# Design review of a minibinder against cytochrome c

The target was cytochrome c from Pseudomonadota.

Target sequence: MLKSSLTLIGAAVLAAATLSPAHAAVDADAAKALFKDNECSKCHDVKLAKKGPALKKVAAKYKGKPDAQAKVIEQFNKGGKVKTSDGKEVDHKLLDNKDPAVQKNLADWILSAK

Starting binder: QSAFERAMDEANGLLYGEKPRGLSFAERIRALQRLLERVKRAPELTPQERAAVEENIADAIEGLREDERAAQ

Folding the sequences together gives this model.
């Protein structure tokens, strides 16, 4: 007499293990380090404006917008003229790191600012 | 470092409680109010710079009042 019905165990469990959690989690320590190393902190603070806007105001501007991440990443790579809080016009600094995953993590960290 | 940058940095240090350390929420709020009075009278700030620093001081005071309420 054979025990039937052992076909189900292996396939269903392993399919759940293929879910990638990386898109749900921000690496804040990596983002903060890059933010400092690219000198973004010279013009930006999380809670207060400096020469550039507070990050929490940037995040609030994009709240609920489906293109928020893309727009922030565009700023890392586009540059262009911006007006500082003291009324001067300057060129916006480009992000030196071009790795898309690194830029996504930094953008997501910025957009999480409160 | 310009007068604008010094005033913005002073407000930041008070908001985060790091320059100086050890102040209560109420003490940091009072220090920010004193900074506001200095900024209002600072002849070395342009009108745009003064407005930006005053807005930051107001934001810092509101943030500390929120934190003080949350701690009670």
């Amino acid at each position: 007499m054979l025990k039937s019905s052992l076909t189900l165990i292996g396939a269903a469990v392993l399919a759940a293990a293929t879910l990638s959690p990386a898109h749900a989690a921000v690496d804040a320590d990596a983002a903060k380090a890059l933010f400092k190393d690219n000198e973004c902190s010279k013009c930006h603070d999380v809670k207060l404006a400096k020469k550039g806007p507070a990050l929490k105001k940037v995040a609030a501007k994009y709240k609920g917008k489906p293109d928020a991440q893309a727009k922030v990443i565009e700023q890392f790579n586009k540059g262009g003229k911006v007006k500082t809080s003291d009324g001067k016009e300057v060129d916006h600094k480009l992000l030196d790191n071009k790795d898309p995953a690194v830029q996504k993590n930094l953008a997501d960290w910025i957009l999480s600012a409160k | 470092q310009s007068a604008f940058e010094r005033a913005m940095d002073e407000a930041n240090g008070l908001l985060y409680g790091e320059k100086p350390r050890g102040l209560s929420f109420a003490e940091r709020i009072r220090a920010l109010q004193r900074l506001l009075e200095r900024v209002k009278r600072a002849p070395e700030l342009t009108p745009q710079e003064r407005a930006a620093v005053e807005e930051n001081i107001a934001d810092a005071i509101e943030g500390l009042r929120e934190d003080e309420r949350a701690a009670q």

All structures and binding effects described here came from computation, not measurement.

## Glutamine in place of Glu5

With this edit in helix 1, predicted binding was weaker than in the starting design, which remained the baseline. The binder's Glu5 had formed a salt bridge with target Lys51, whereas the variant could not be placed reliably. Losing the charge probably cost an attraction that the amide could not replace.

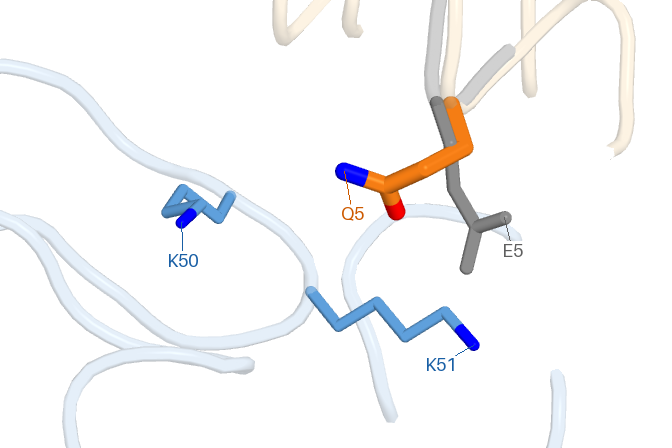
Glutamine (orange) in place of Glu5 (gray), with target Lys50 and Lys51 (blue). Throughout, dashed lines are the polar contacts of just the one model drawn; the text goes by what most predictions agree on, which may be fewer bonds.

## Tyrosine in place of Glu5

Predicted affinity went up sharply, and this variant became the baseline. Tyrosine gave up the salt bridge but still lay against target Lys51, adding contact and a hydrogen bond with target Asp86. Spanning both loop residues apparently outweighed the lost charge.

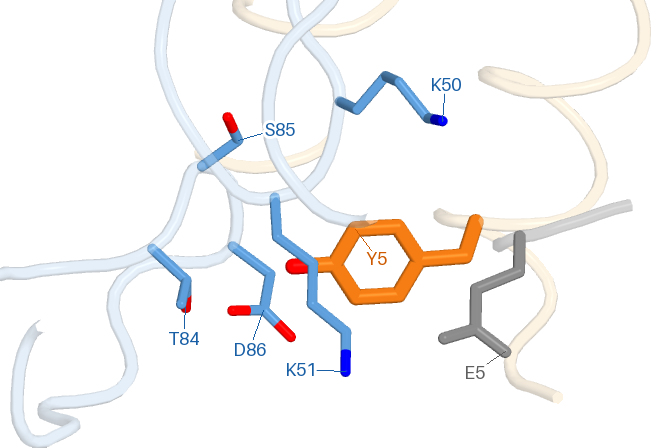
Tyrosine in place of Glu5, with target Lys51, Asp86 and their neighbors.

## Valine in place of Ala11

This helix 1 edit left predicted affinity about the same and was not kept. Valine rested against target Leu48, which alanine had only grazed, but the binder's Ala60 lost contact with that leucine. The two changes may have cancelled out.

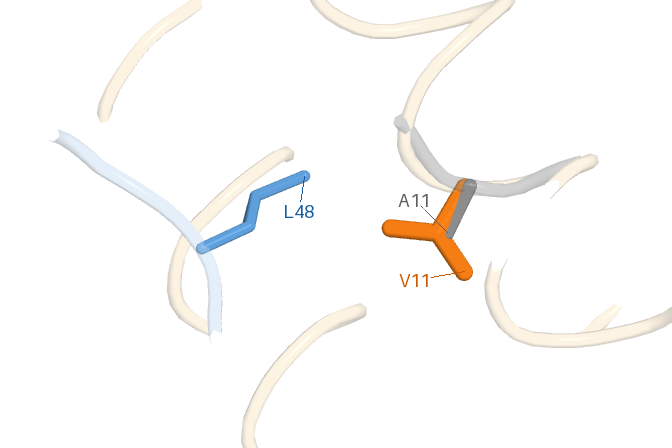
Valine in place of Ala11, with target Leu48.

## Asparagine in place of Phe4

This step lowered predicted affinity greatly. Phe4, in helix 1, had leaned on target Ser85 and Asp86, and with asparagine no dependable binding mode emerged. A small polar side chain probably could not cover that loop as the ring had.

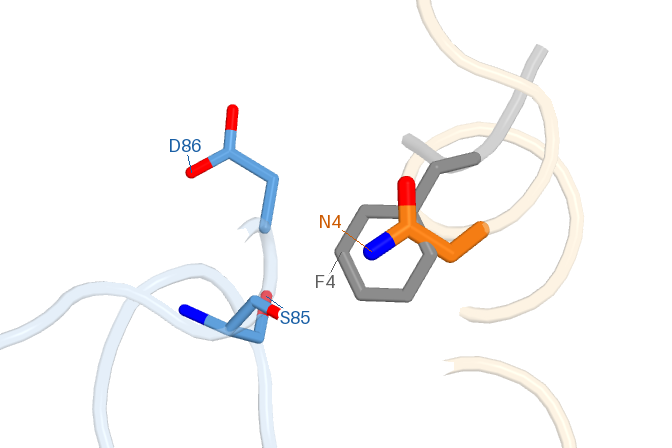
Asparagine in place of Phe4, with target Ser85 and Asp86.

## Glycine in place of Asp59

The predicted effect of this helix 3 edit on binding was strongly unfavorable. Asp59 had formed a salt bridge with Lys57 in a target helix, and the variant's placement was uncertain. Glycine removed the charge and may also have loosened the binder's helix.

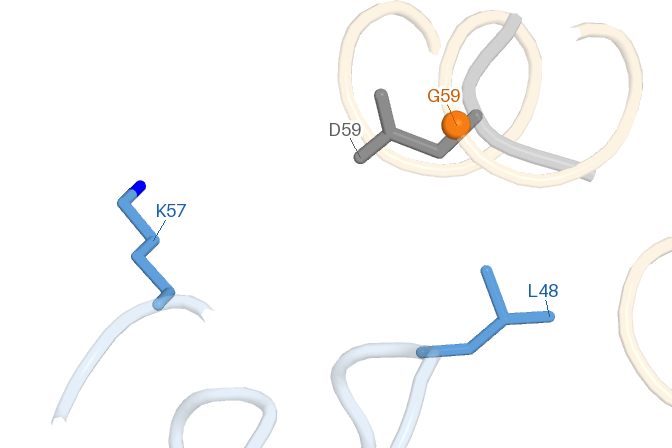
Glycine in place of Asp59, with target Leu48 and Lys57.

## Tyrosine in place of Phe4

Computed affinity after this edit stood far below the baseline's. Phenylalanine's fit against target Ser85 and Asp86 gave way to a poorly defined complex. An aromatic ring was evidently not enough, perhaps because the added hydroxyl lacked room or a partner.

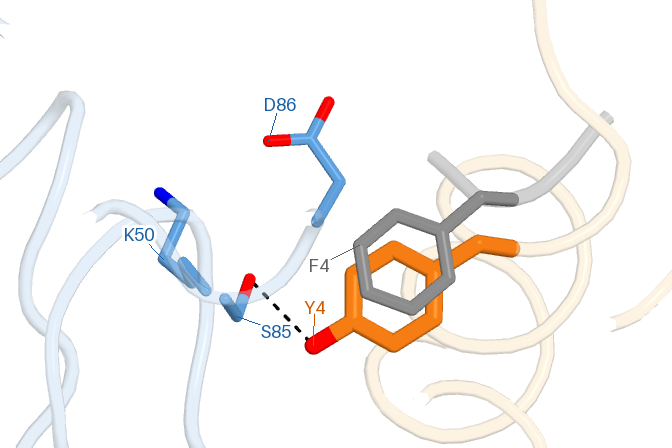
Tyrosine in place of Phe4, with target Lys50, Ser85 and Asp86.

## Glutamine in place of Glu49 and valine in place of Ala52

With these helix 3 edits, modelled binding was stronger than in the baseline, and both were carried forward. Glu49 had held a negative charge close to target Asp86, while glutamine kept the contact and hydrogen-bonded to that residue's backbone. Valine, like alanine, only brushed target Ser85. Relief of repulsion was a plausible explanation, but neither edit was tried alone.

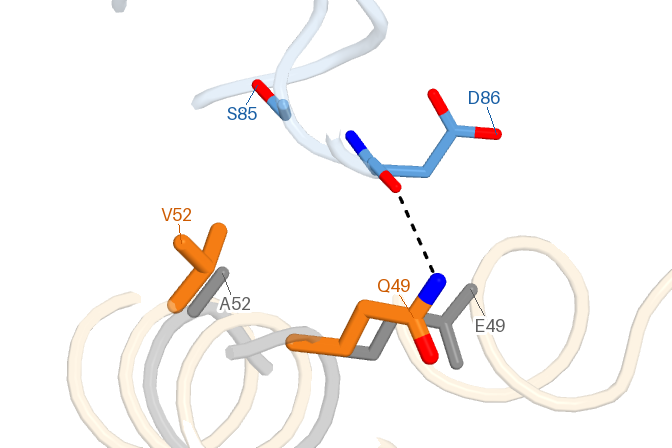
Glutamine in place of Glu49 and valine in place of Ala52, with target Ser85 and Asp86.

## Tryptophan in place of Ala60

Predicted affinity fell steeply. Ala60, in helix 3, had sat against target Leu48, and the variant found no convincing fit. The large indole probably needed more space than a methyl group left it.

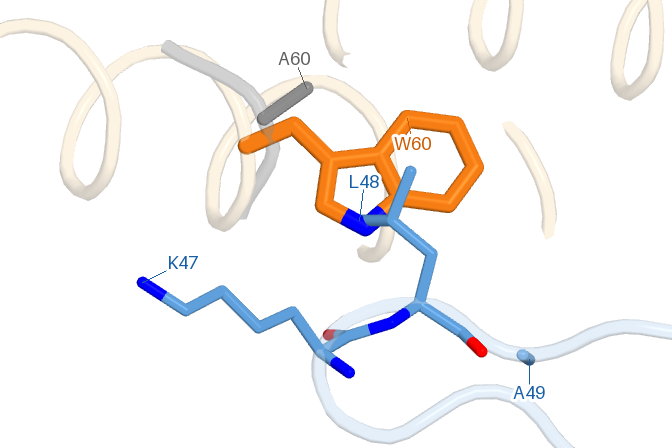
Tryptophan in place of Ala60, overlaid on the earlier design's pose, with target Lys47, Leu48 and Ala49.

## Isoleucine in place of Asn56

This helix 3 edit severely compromised expected affinity. Asn56 had contacted target Leu48 and Ala49 and hydrogen-bonded to the Ala49 backbone. Isoleucine's side chain cannot make that bond, which may explain why the variant had no well-defined position on the target.

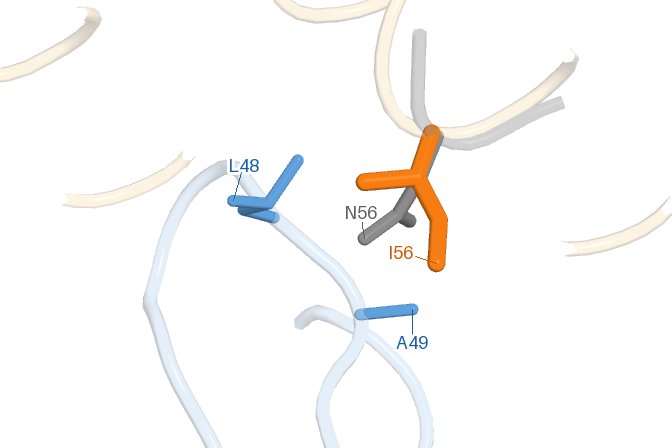
Isoleucine in place of Asn56, with target Leu48 and Ala49.

## Asparagine in place of Tyr5

This step lowered computed affinity. Tyrosine had engaged target Lys51 and Asp86, whereas asparagine held no consistent contact with the target. Although able to form hydrogen bonds, it was probably too short to reach.

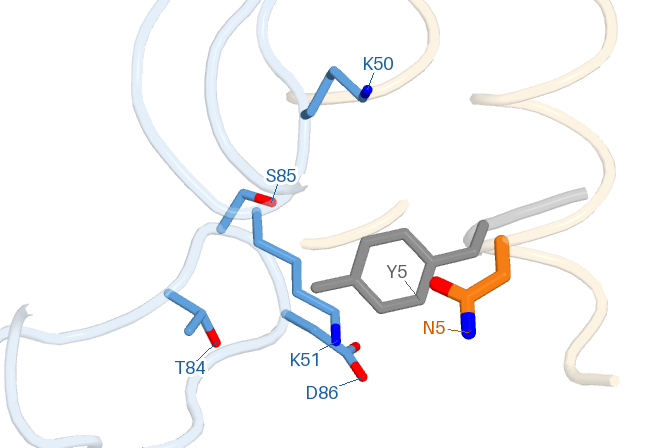
Asparagine in place of Tyr5, with target Lys51, Asp86 and their neighbors.

## Histidine in place of Val52

The binding prediction for this edit was very unfavorable. Valine had only skimmed target Ser85, so lost contact hardly explained why the complex became uncertain. The larger, more polar histidine may have been hard to accommodate beside that loop.

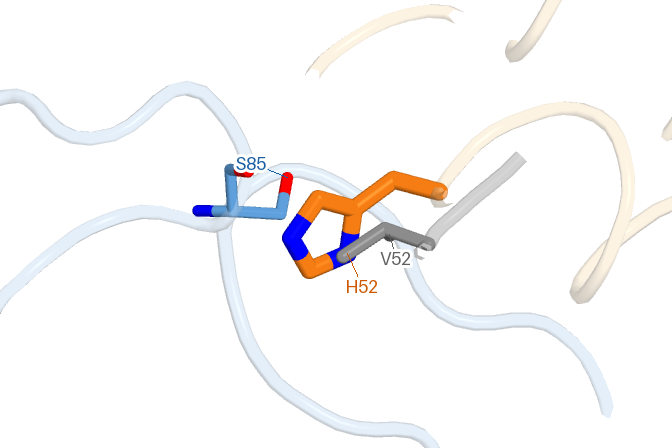
Histidine in place of Val52, with target Ser85.

## Valine in place of Leu15 and phenylalanine in place of Glu55

Modelled affinity after this pair stood far below the baseline's. Leu15 in helix 1 had lain against target Lys47 and Leu48, and Glu55 in helix 3 had formed a salt bridge with target Lys57. The variant could not be positioned with confidence. Shorter reach, lost charge or both could have been responsible.

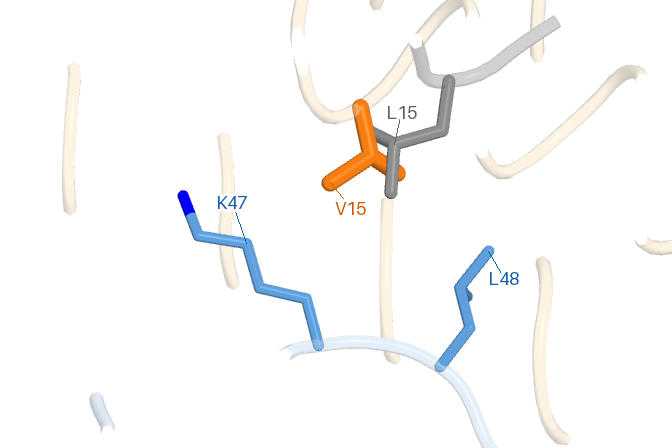
Valine in place of Leu15, with target Lys47 and Leu48.

## Tryptophan in place of Glu55

In this variant, predicted binding was much weaker than in the baseline. The salt bridge to target Lys57 was no longer possible, and no reliable arrangement appeared. Together with the Asp59 result, this suggested that the lysine favored two acidic partners, though added bulk may also have hurt.

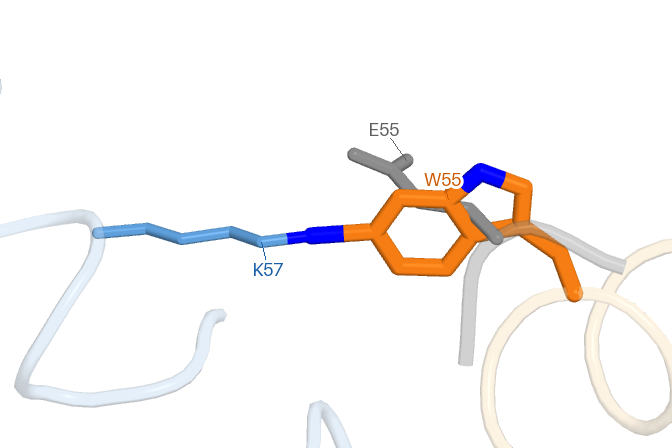
Tryptophan in place of Glu55, with target Lys57.

## Serine in place of Ala11

Predicted affinity went down. Both residues made only marginal contact with target Leu48, so the contacts did not explain the loss. Serine's greater polarity or lower helix propensity may have contributed.

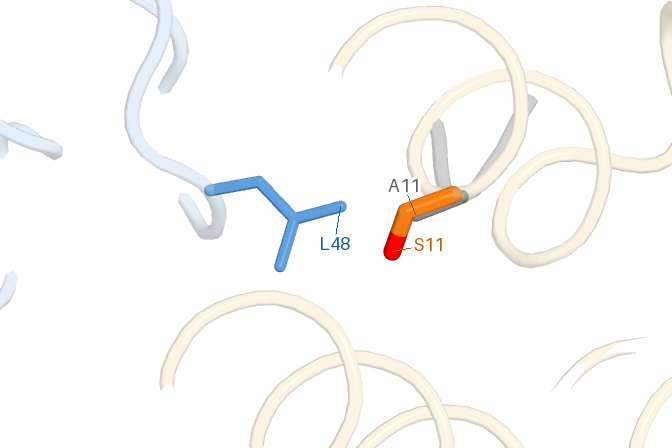
Serine in place of Ala11, with target Leu48.

## Tyrosine in place of Asn56

This edit badly compromised modelled affinity. Asparagine's snug contact with target Leu48 and Ala49 gave way to an unresolved binding mode. As with isoleucine, the likely cause was the loss of a compact amide suited to bonding with the target's backbone.

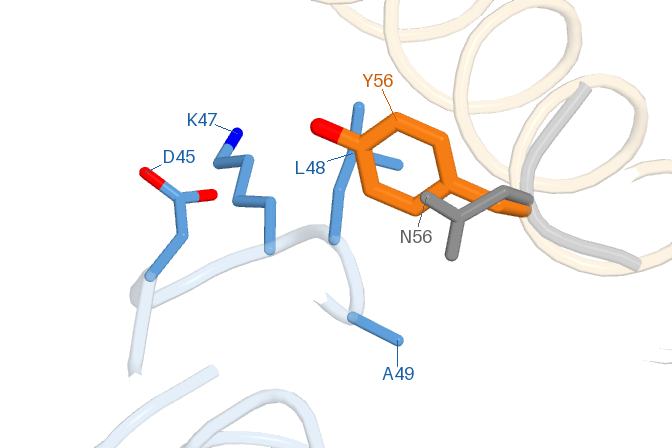
Tyrosine in place of Asn56, overlaid on the earlier design's pose, with target Asp45, Lys47, Leu48 and Ala49.

## Valine in place of both Phe4 and Gln49

Together, these edits lowered predicted affinity by a wide margin. They removed the ring beside target Ser85 and Asp86 and the amide bonded to the Asp86 backbone, leaving the binder's placement in doubt. The earlier Phe4 edits suggested that losing the ring could suffice, but this step did not separate the two.

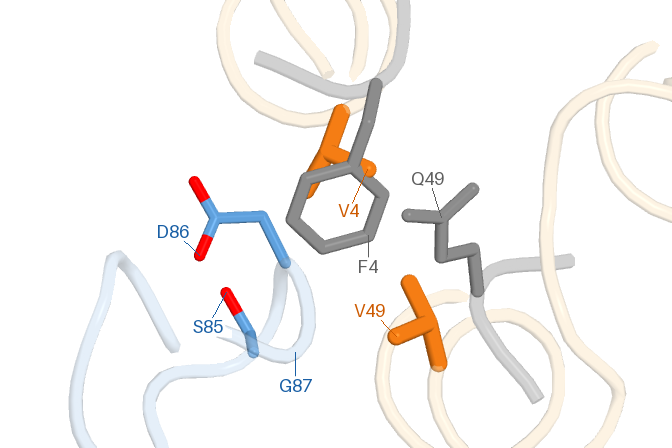
Valine in place of both Phe4 and Gln49, with target Ser85, Asp86 and Gly87.

## Tyrosine in place of Leu15

The computed effect on binding was favorable, and this variant became the baseline. Tyrosine kept leucine's contacts with target Lys47 and Leu48. The binder's Asn12 gained contact with target Leu48 and a hydrogen bond to the backbone of target Ala49, while the binder's Met8 lost touch with target Lys50. The benefit may therefore have come from a small reseating of helix 1.

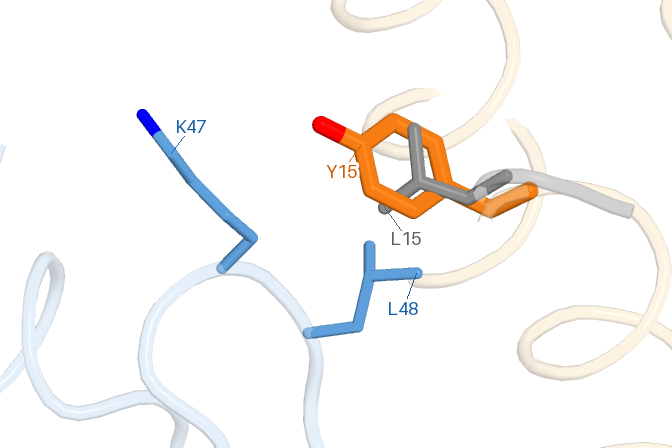
Tyrosine in place of Leu15, with target Lys47 and Leu48.

## The resulting design and the target's preferences

The best design overall carried tyrosine in place of both Glu5 and Leu15, glutamine in place of Glu49 and valine in place of Ala52. Its predicted binding was far better than the starting design's, and its interface was modelled with confidence.

Final binder: QSAFYRAMDEANGLYYGEKPRGLSFAERIRALQRLLERVKRAPELTPQQRAVVEENIADAIEGLREDERAAQ

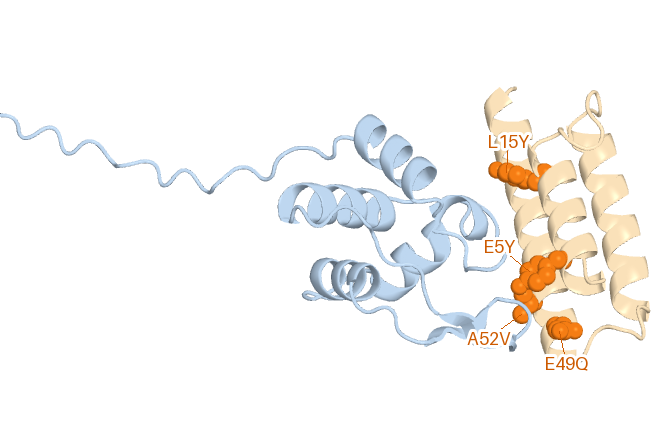
The final complex, with the target pale blue, the binder pale orange and side chains that differ from the start as orange spheres.

The predictions favored a binder whose helices 1 and 3 gripped two target loops and a helical lysine. At the target's Ser85 and Asp86, they preferred phenylalanine at binder position 4 and, at 5, a tyrosine long enough to link target Asp86 with Lys51. Neutral glutamine at 49 with valine at 52 was preferred to glutamate with alanine.

Along the target loop from Asp45 to Ala49, they favored tyrosine at binder position 15, a small residue at 60 and asparagine at 56, which bonded to the backbone of target Ala49. The binder's Met8, Asn12 and Tyr16 also engaged this loop, the last through a hydrogen bond to target Asp45, but none was varied. Opposite target Lys57, the predictions favored acidic side chains at both 55 and 59.

They argued against removing either acid, replacing Phe4 even with tyrosine, and trading Asn56 for a hydrophobic or aromatic residue. They also disfavored bulky rings at binder positions 52 and 60, amides at 5 and serine at 11.